The target was a lipocalin family protein from Flavobacteriales.

Target sequence: MKNFLFVLVLFFSLFSCNQDENNILDNGTYSEVTPVAGRTQINFKSNNSLVIIKSENPDEFNYKINGNSINLSNNSGFTKDFEFVKINENEFKIENLYPSIPESPKTYINFKK

Starting minibinder: SKEDEEVLQGLKDLKEVLERILKIIKSEENKKEVHEYMFLTKFLTRDLKSLRRRSEAGDEEAKRELEEKKKLAKRFKEVVTKRMEKKVKEEQ

Predicted starting complex, target first:
């Protein structure tokens, strides 16, 4: 009984250790296709960082994908979860990254490589 | 234009208000929300400045986007200010 419980605790510890799903996306640049083709690019630089390119001033974030959610965070205190769905190897849909009126209905952006 | 500068000044004012609120807010959930609004305010300001430069250079799509973004910026400032005043009041 004690040895079985000890093994279960070790087993759960291994599974709870830093499991994100960032590897479901290849690194590289994806471009907005809807609602405005070519407006925004997201460059996945590494397994944990990306750059959003929309204007002259790109913004860099750390990211973590878990299920249908992606967290974007930076060193200035910003952290926010966005709804995220991988569509296929080259395409995903993500909750609108742009400022919106608080409590407005969510809108979504499709990106394609 | 004078309206463009007024919108940008309004966002600068909002940023300063949010910085002061961040010093007052105690709840971690509320601090997270303030940080989100601070970043969105910064992003919106940059976007407006870029659209204005492109619009002044004759980009017709930028002219249309600029007008839409100015309307968004005014509403964003109004709504965020009201929400943050309410949260500060509730924490006191």
């Amino acid at each position: 009984m004690k040895n079985f419980l000890f093994v279960l605790v070790l087993f759960f510890s291994l599974f709870s250790c830093n499991q994100d799903e960032n590897n479901i996306l290849d690194n590289g640049t994806y471009s907005e296709v809807t609602p405005v083709a070519g407006r925004t690019q997201i460059n996945f630089k590494s397994n944990n960082s990306l750059v959003i390119i929309k204007s002259e001033n790109p913004d860099e974030f750390n990211y973590k994908i878990n299920g249908n959610s992606i967290n974007l965070s930076n060193n200035s205190g910003f952290t926010k979860d966005f709804e995220f769905v991988k569509i296929n190897e080259n395409e995903f849909k993500i909750e609108n990254l742009y400022p919106s009126i608080p409590e407005s209905p969510k809108t979504y952006i499709n990106f394609k490589k | 234009s004078k309206e463009d500068e007024e919108v940008l000044q309004g966002l600068k004012d909002l940023k300063e208000v949010l910085e002061r609120i961040l010093k007052i807010i105690k709840s971690e959930e509320n601090k997270k929300e303030v940080h989100e609004y601070m970043f969105l305010t910064k992003f919106l300001t940059r976007d407006l400045k870029s659209l204005r430069r492109r619009s002044e250079a004759g980009d017709e799509e930028a002219k249309r986007e600029l007008e839409e973004k100015k309307k968004l910026a005014k509403r964003f400032k109004e709504v965020v200010t009201k929400r943050m005043e309410k949260k500060v009041k509730e924490e006191q």

All structures and binding outcomes below were estimated by computation, and none has been measured.

## Design 1: positions 36, 37 and 46

With p.Glu36Lys, p.Tyr37Phe and p.Arg46Asn, the design ranked far lower than the starting baseline. Originally, these helix 2 residues formed salt bridges to target Lys80 (Glu36) and Asp59 (Arg46) and rested against target Pro102 (Tyr37). The variant could not be placed reliably, plausibly because both charge pairs were removed and a lysine now faced Lys80.

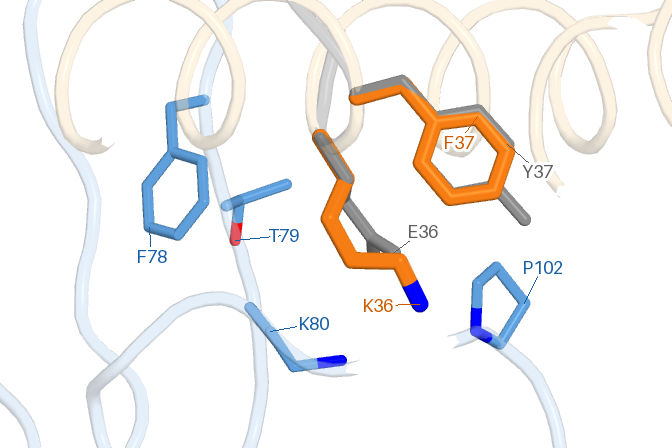
p.Glu36Lys and p.Tyr37Phe overlaid on the earlier pose near target Lys80 and Pro102, with old side chains gray, new ones orange and target residues blue. The close-ups each come from a single predicted structure, whose polar contacts are dashed; only those that persist from model to model count as bonds in the text.

## Design 2: positions 37 and 47

Combining p.Tyr37Met and p.Asp47Tyr was predicted to diminish binding greatly. The binder gave up the ring that met target Pro102 and the acid that paired with target Lys54. No dependable pose emerged, and either loss could have been responsible.

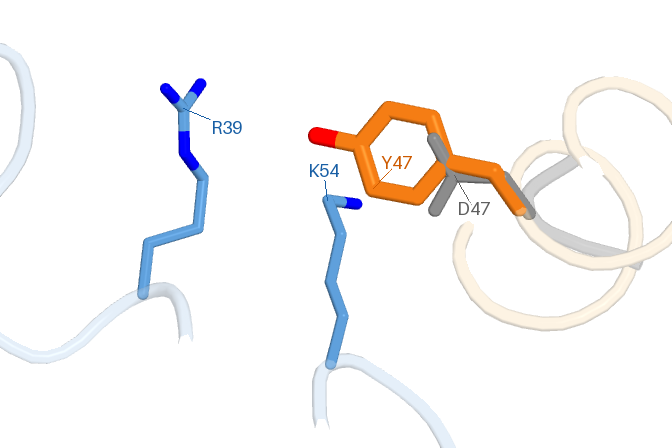
p.Asp47Tyr overlaid on the earlier pose, with target Arg39 and Lys54.

## Design 3: positions 38 and 50

The pair p.Met38Leu and p.Ser50Val ranked higher and became the baseline. Binder position 38 had no stable contact before or after, but Val50 settled against target Ser55, which the serine had only grazed. Binder Leu40 and Leu44 also gained contact with target Tyr98 and Pro99, respectively. Closer packing may explain the gain, though neither substitution was tested alone.

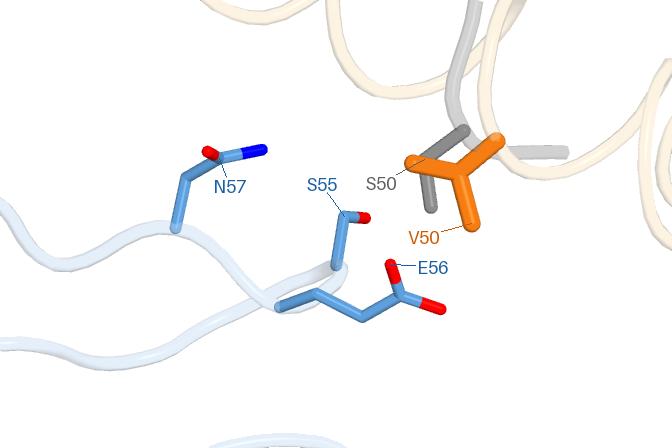
p.Ser50Val beside target Ser55, Glu56 and Asn57.

## Design 4: positions 46 and 53

By the model, p.Arg46Lys with p.Arg53Asn was less likely to bind. Binder Lys46 preserved the contact with target Asn57 and the bridge to Asp59, whereas the shorter, neutral Asn53 lost the bridge to target Glu56. That was the visible cost, although lysine may also have been an imperfect replacement for arginine.

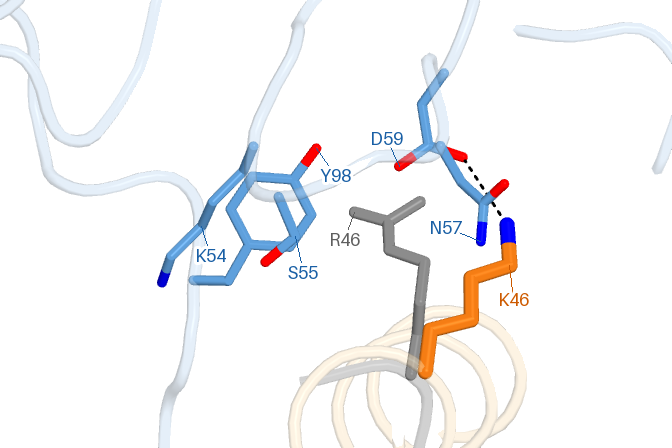
p.Arg46Lys among target Lys54, Asn57 and Asp59.

## Design 5: positions 39, 72 and 79

Introducing p.Phe39Ile, p.Leu72Tyr and p.Val79Glu sent the design far down the ranking. Binder Phe39 had lain against target Phe61 and Phe78, while Leu72 and Val79 on helix 3 covered the target loop at Pro99, Ile101 and Pro102. The new pose was uncertain. Removing a ring, adding bulk and placing a charge against nonpolar residues could each have hurt.

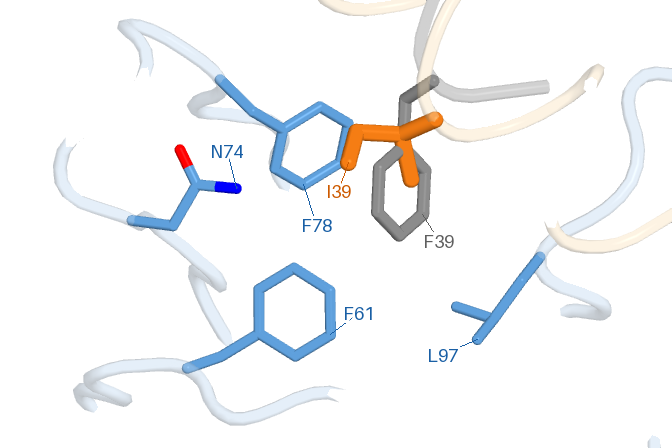
p.Phe39Ile near target Phe61, Phe78 and Leu97.

## Design 6: positions 36 and 46

The substitutions p.Glu36Leu and p.Arg46Gln were predicted to diminish binding sharply. Binder Leu36 still touched target Lys80, and Gln46 hydrogen-bonded to the backbone of target Asn57, but the bridges to Lys80 and Asp59 were gone. Binder Leu40 and Phe43 also left target Tyr98. New packing elsewhere apparently could not replace these interactions.

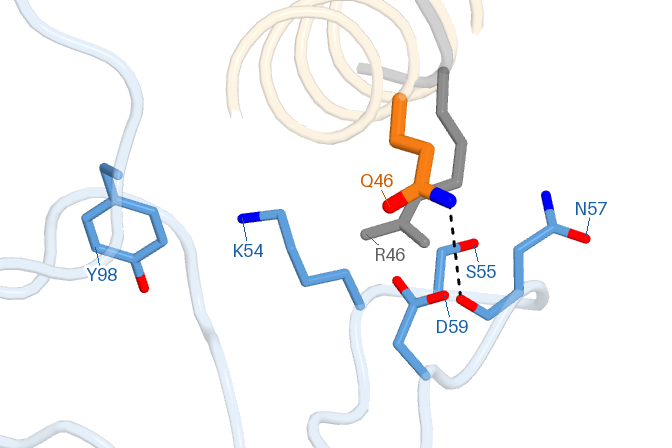
p.Arg46Gln near target Asn57 and Asp59.

## Design 7: positions 36 and 75

A design carrying p.Glu36Ser and p.Arg75Val ranked lower. Binder Ser36 scarcely reached target Phe78 and Lys80 and made no salt bridge. Val75 stayed on target Ile101, but binder Leu72 and Val79 lost it, and Leu44 left target Pro99. The shorter side chains seemed to loosen both regions.

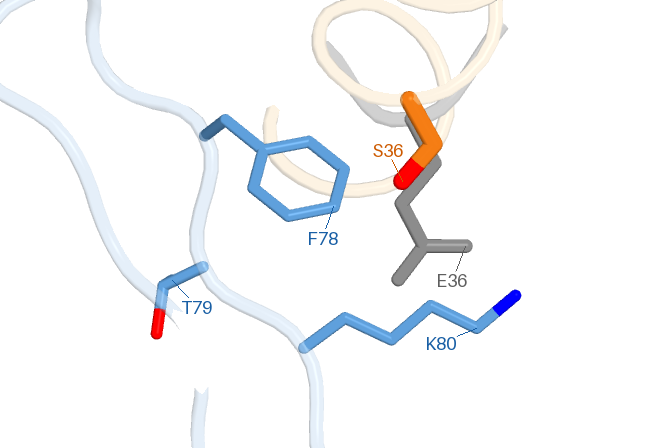
p.Glu36Ser facing target Phe78, Thr79 and Lys80.

## Design 8: positions 43 and 47

Together, p.Phe43Asp and p.Asp47Glu were predicted to boost binding, and both entered the baseline. Binder Phe43 had touched target Asp59, Tyr98 and Pro99. Asp43 kept Tyr98 and formed a salt bridge to target Lys54, while the longer Glu47 retained that position's own bridge and lay along the lysine. Surrounding Lys54 with acids apparently outweighed the like charge of nearby Asp59 and the packing lost at binder Leu44 and Val50.

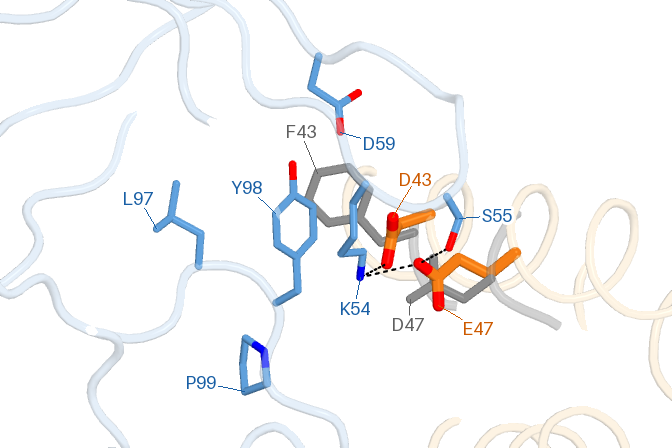
p.Phe43Asp and p.Asp47Glu with target Lys54, Asp59 and Tyr98.

## Design 9: positions 37, 39 and 46

The model judged p.Tyr37Phe, p.Phe39Tyr and p.Arg46Lys less likely to bind than the baseline. Binder Phe37 and Lys46 kept their positions' partners. Tyr39 hydrogen-bonded to target Asp59 but lost target Tyr98, and binder Glu65 gained a bridge to target Arg39. The added hydroxyl may have fitted the aromatic cluster poorly, though its effect was not isolated.

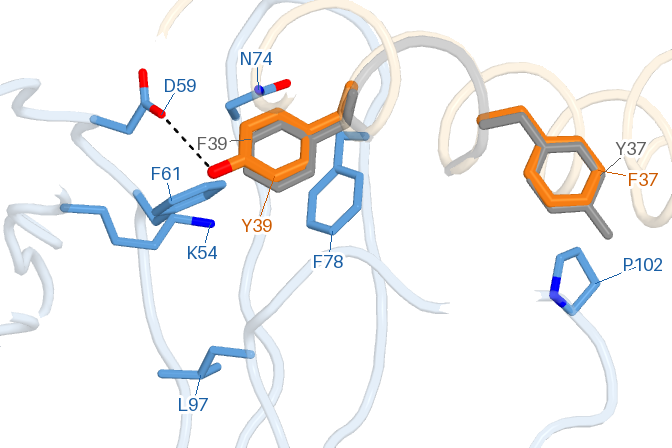
p.Phe39Tyr and p.Tyr37Phe with target Asp59, Phe61, Phe78 and Pro102.

## Design 10: positions 39 and 54

With p.Phe39His and p.Arg54Lys, the ranking fell steeply. Binder position 54 made no lasting contact in either form, while His39 lost the phenylalanine's hold on target Asp59, Phe61, Phe78 and Tyr98. The binder shifted, also releasing target Ser76, Thr79 and Glu56. A smaller, more polar ring was probably a poor anchor here.

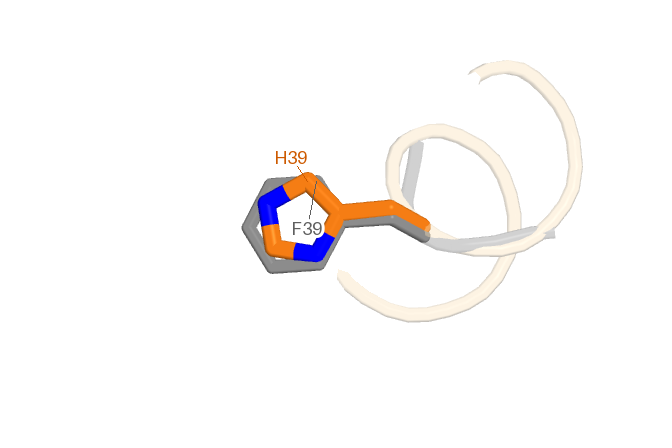
p.Phe39His with the old binder overlaid on the new pose, and no target residue near enough to draw.

## Design 11: positions 17, 44 and 70

The combination of p.Val17Glu, p.Leu44Lys and p.Lys70Leu ranked higher and was carried forward. Binder positions 17 and 70, on helices 1 and 3, had no stable target contact before or after. Leu44 had none either, but Lys44 lay against target Ser100 and hydrogen-bonded to the backbone of Pro99 and Ser100. Its long, amine-tipped side chain offered the likeliest explanation, though the other substitutions may have contributed.

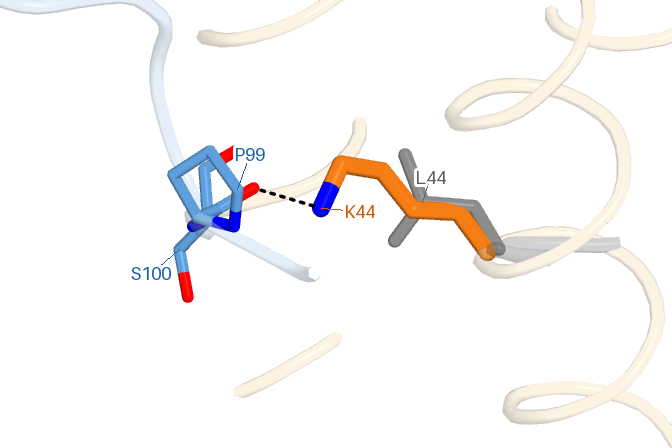
p.Leu44Lys beside target Pro99 and Ser100.

## Design 12: positions 32 and 40

Pairing p.Lys32Glu with p.Leu40Ala made binding much less likely, by the model. Binder position 32 stayed against target Thr79 despite the charge reversal. Ala40, however, lost the leucine's contacts with target Tyr98 and Pro99, suggesting that a methyl group was too small to fill this space.

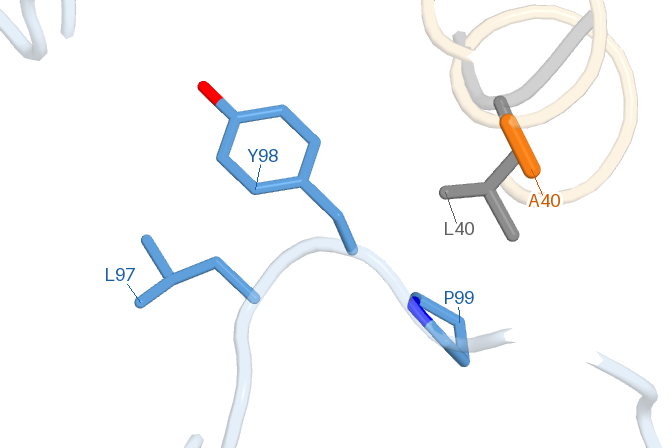
p.Leu40Ala near target Leu97, Tyr98 and Pro99.

## Design 13: positions 36 and 40

The design with p.Glu36Asp and p.Leu40Ile ranked far lower. Binder Asp36 still bridged to target Lys80 but lost Phe78, and Ile40 kept target Pro99 but lost Tyr98. Binder Lys44 also lost its hydrogen bond to Pro99. Charge and hydrophobicity were conserved, so length and branching seemed to matter.

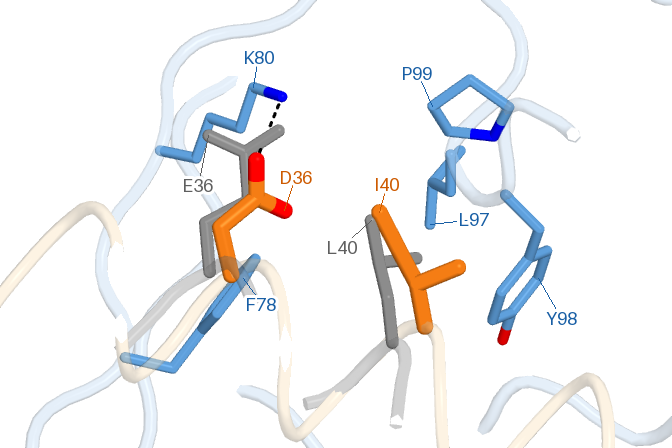
p.Glu36Asp and p.Leu40Ile with target Phe78, Lys80, Tyr98 and Pro99.

## Design 14: positions 39 and 46

Predicted binding was greatly diminished by p.Phe39Tyr with p.Arg46His. Binder Tyr39 stayed in the aromatic cluster, hydrogen-bonding to target Tyr98, but left Asp59. His46 touched target Ser55 and Asn57, giving up the arginine's bridge to Asp59 and its hydrogen bond to the Pro58 backbone. Losing Asp59 from both positions was a plausible cause.

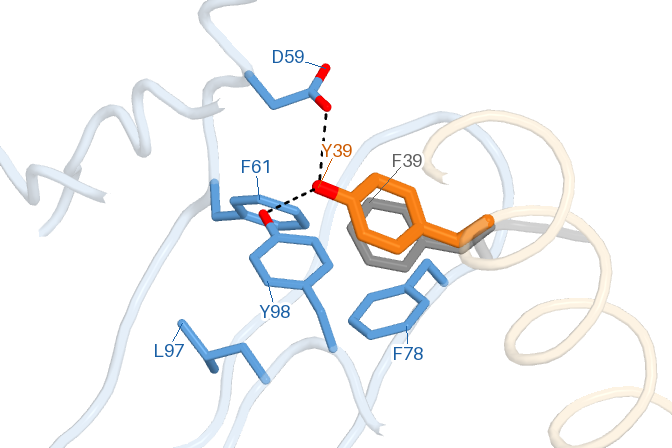
p.Phe39Tyr among target Asp59, Phe61, Phe78 and Tyr98.

## Design 15: positions 36, 40 and 50

Adding p.Glu36Leu, p.Leu40Phe and p.Val50Leu produced a much lower rank. Binder Leu36 lay against target Phe78 and Lys80 without a salt bridge, Phe40 lost target Tyr98, and Leu50 only brushed target Glu56, where valine had sat closely. Extra hydrophobic bulk apparently did not make up for charge and fit.

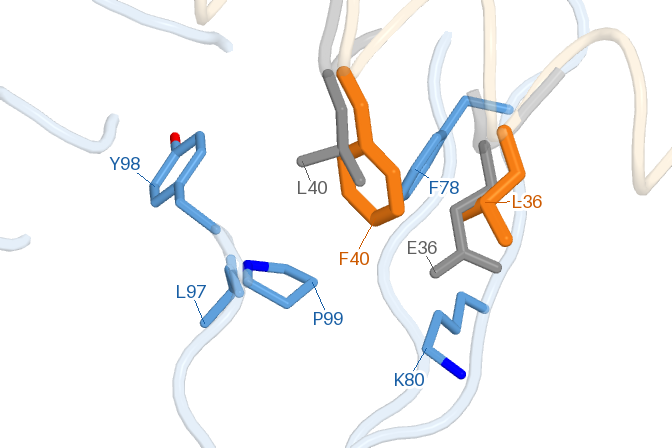
p.Glu36Leu and p.Leu40Phe with target Phe78, Lys80, Tyr98 and Pro99.

## Design 16: positions 39 and 42

The model found p.Phe39Ser with p.Lys42Ile far less likely to bind. It gave no trustworthy placement for the binder. Since binder Lys42 had only skimmed target Asp59, removing the Phe39 ring from target Phe61, Phe78 and Tyr98 was the more probable cause.

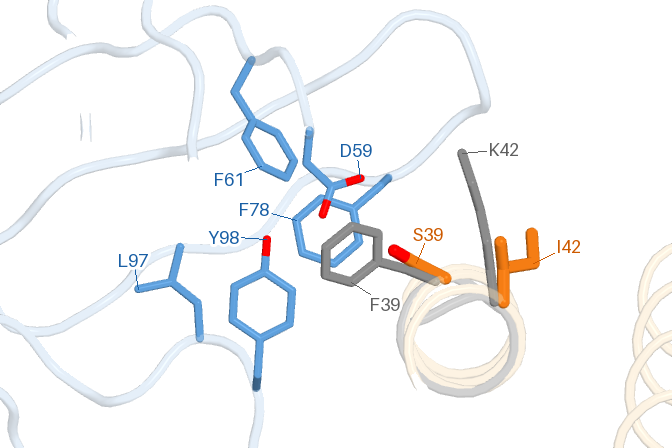
p.Phe39Ser and p.Lys42Ile overlaid on the earlier pose, near target Asp59, Phe61, Phe78 and Tyr98.

## Design 17: positions 46 and 75

Substituting p.Arg46His and p.Arg75Glu lowered the rank. Binder His46 hydrogen-bonded to target Asn57 but lost Pro58 and the bridge to Asp59. Glu75 remained on target Ile101, while binder Leu72 left target Ser100. The missing positive charge at 46 again looked costly, although Glu75 may have shared the blame.

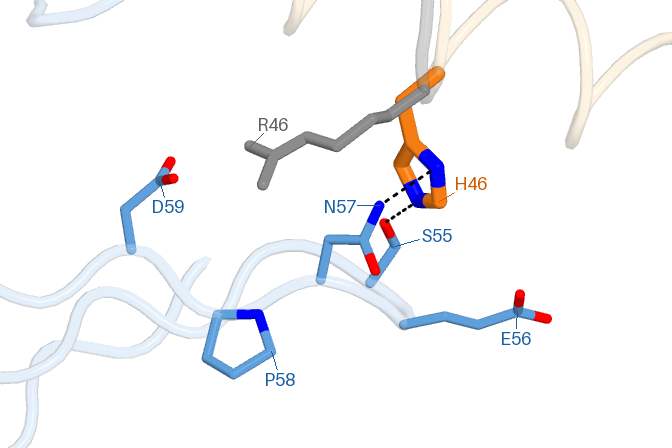
p.Arg46His beside target Asn57, Pro58 and Asp59.

## Design 18: positions 25 and 71

With p.Ile25Met and p.Lys71Glu, the ranking was essentially unchanged, and the baseline was kept. Neither binder position, in a loop and helix 3 respectively, held the target before or after. Binder Arg75 and Arg83 lost contact with target Ile101 and Pro102 at little apparent cost.

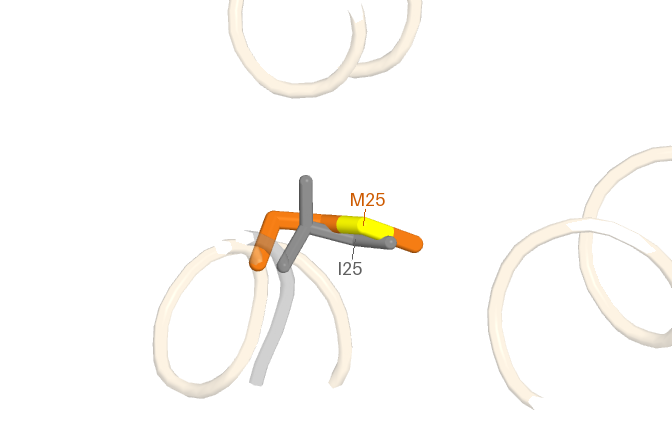
p.Ile25Met, with no target residue near enough to draw.

## The resulting binder and the target's preferences

Design 11 was the best overall, ranking far higher than the start with a confidently predicted interface. It carried p.Val17Glu, p.Met38Leu, p.Phe43Asp, p.Leu44Lys, p.Asp47Glu, p.Ser50Val and p.Lys70Leu.

Final sequence: SKEDEEVLQGLKDLKEELERILKIIKSEENKKEVHEYLFLTKDKTRELKVLRRRSEAGDEEAKRELEEKLKLAKRFKEVVTKRMEKKVKEEQ

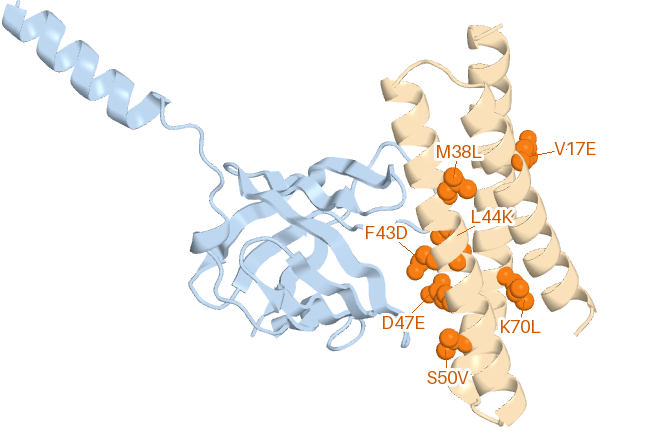
The final complex, with the target pale blue, the binder pale orange and side chains that differ from the start as orange spheres.

Substitutions always came in groups, so preferences at single positions remained inferences. The predictions favored an interface carried by binder helix 2, with Phe39 against target Phe61, Phe78 and Tyr98, and Leu40 against target Tyr98 and Pro99. Every design that replaced either ranked lower.

Around this core, they favored matched charges with enough reach: binder Glu36 for target Lys80, Asp43 and Glu47 for Lys54, Arg46 for Asp59, and Arg53 for Glu56. The best design also offered the amine of Lys44 to the target backbone at Pro99 and Ser100, and a compact Val50 to target Glu56. Binder Tyr37 and helix 3, including Leu72 and Val79, supplied largely nonpolar cover for the target loop from Ser100 to Pro102.

The predictions argued against removing or reversing those charges, shortening Glu36, replacing Arg46 even with lysine, and changing the size, branching or polarity of Phe39 and Leu40.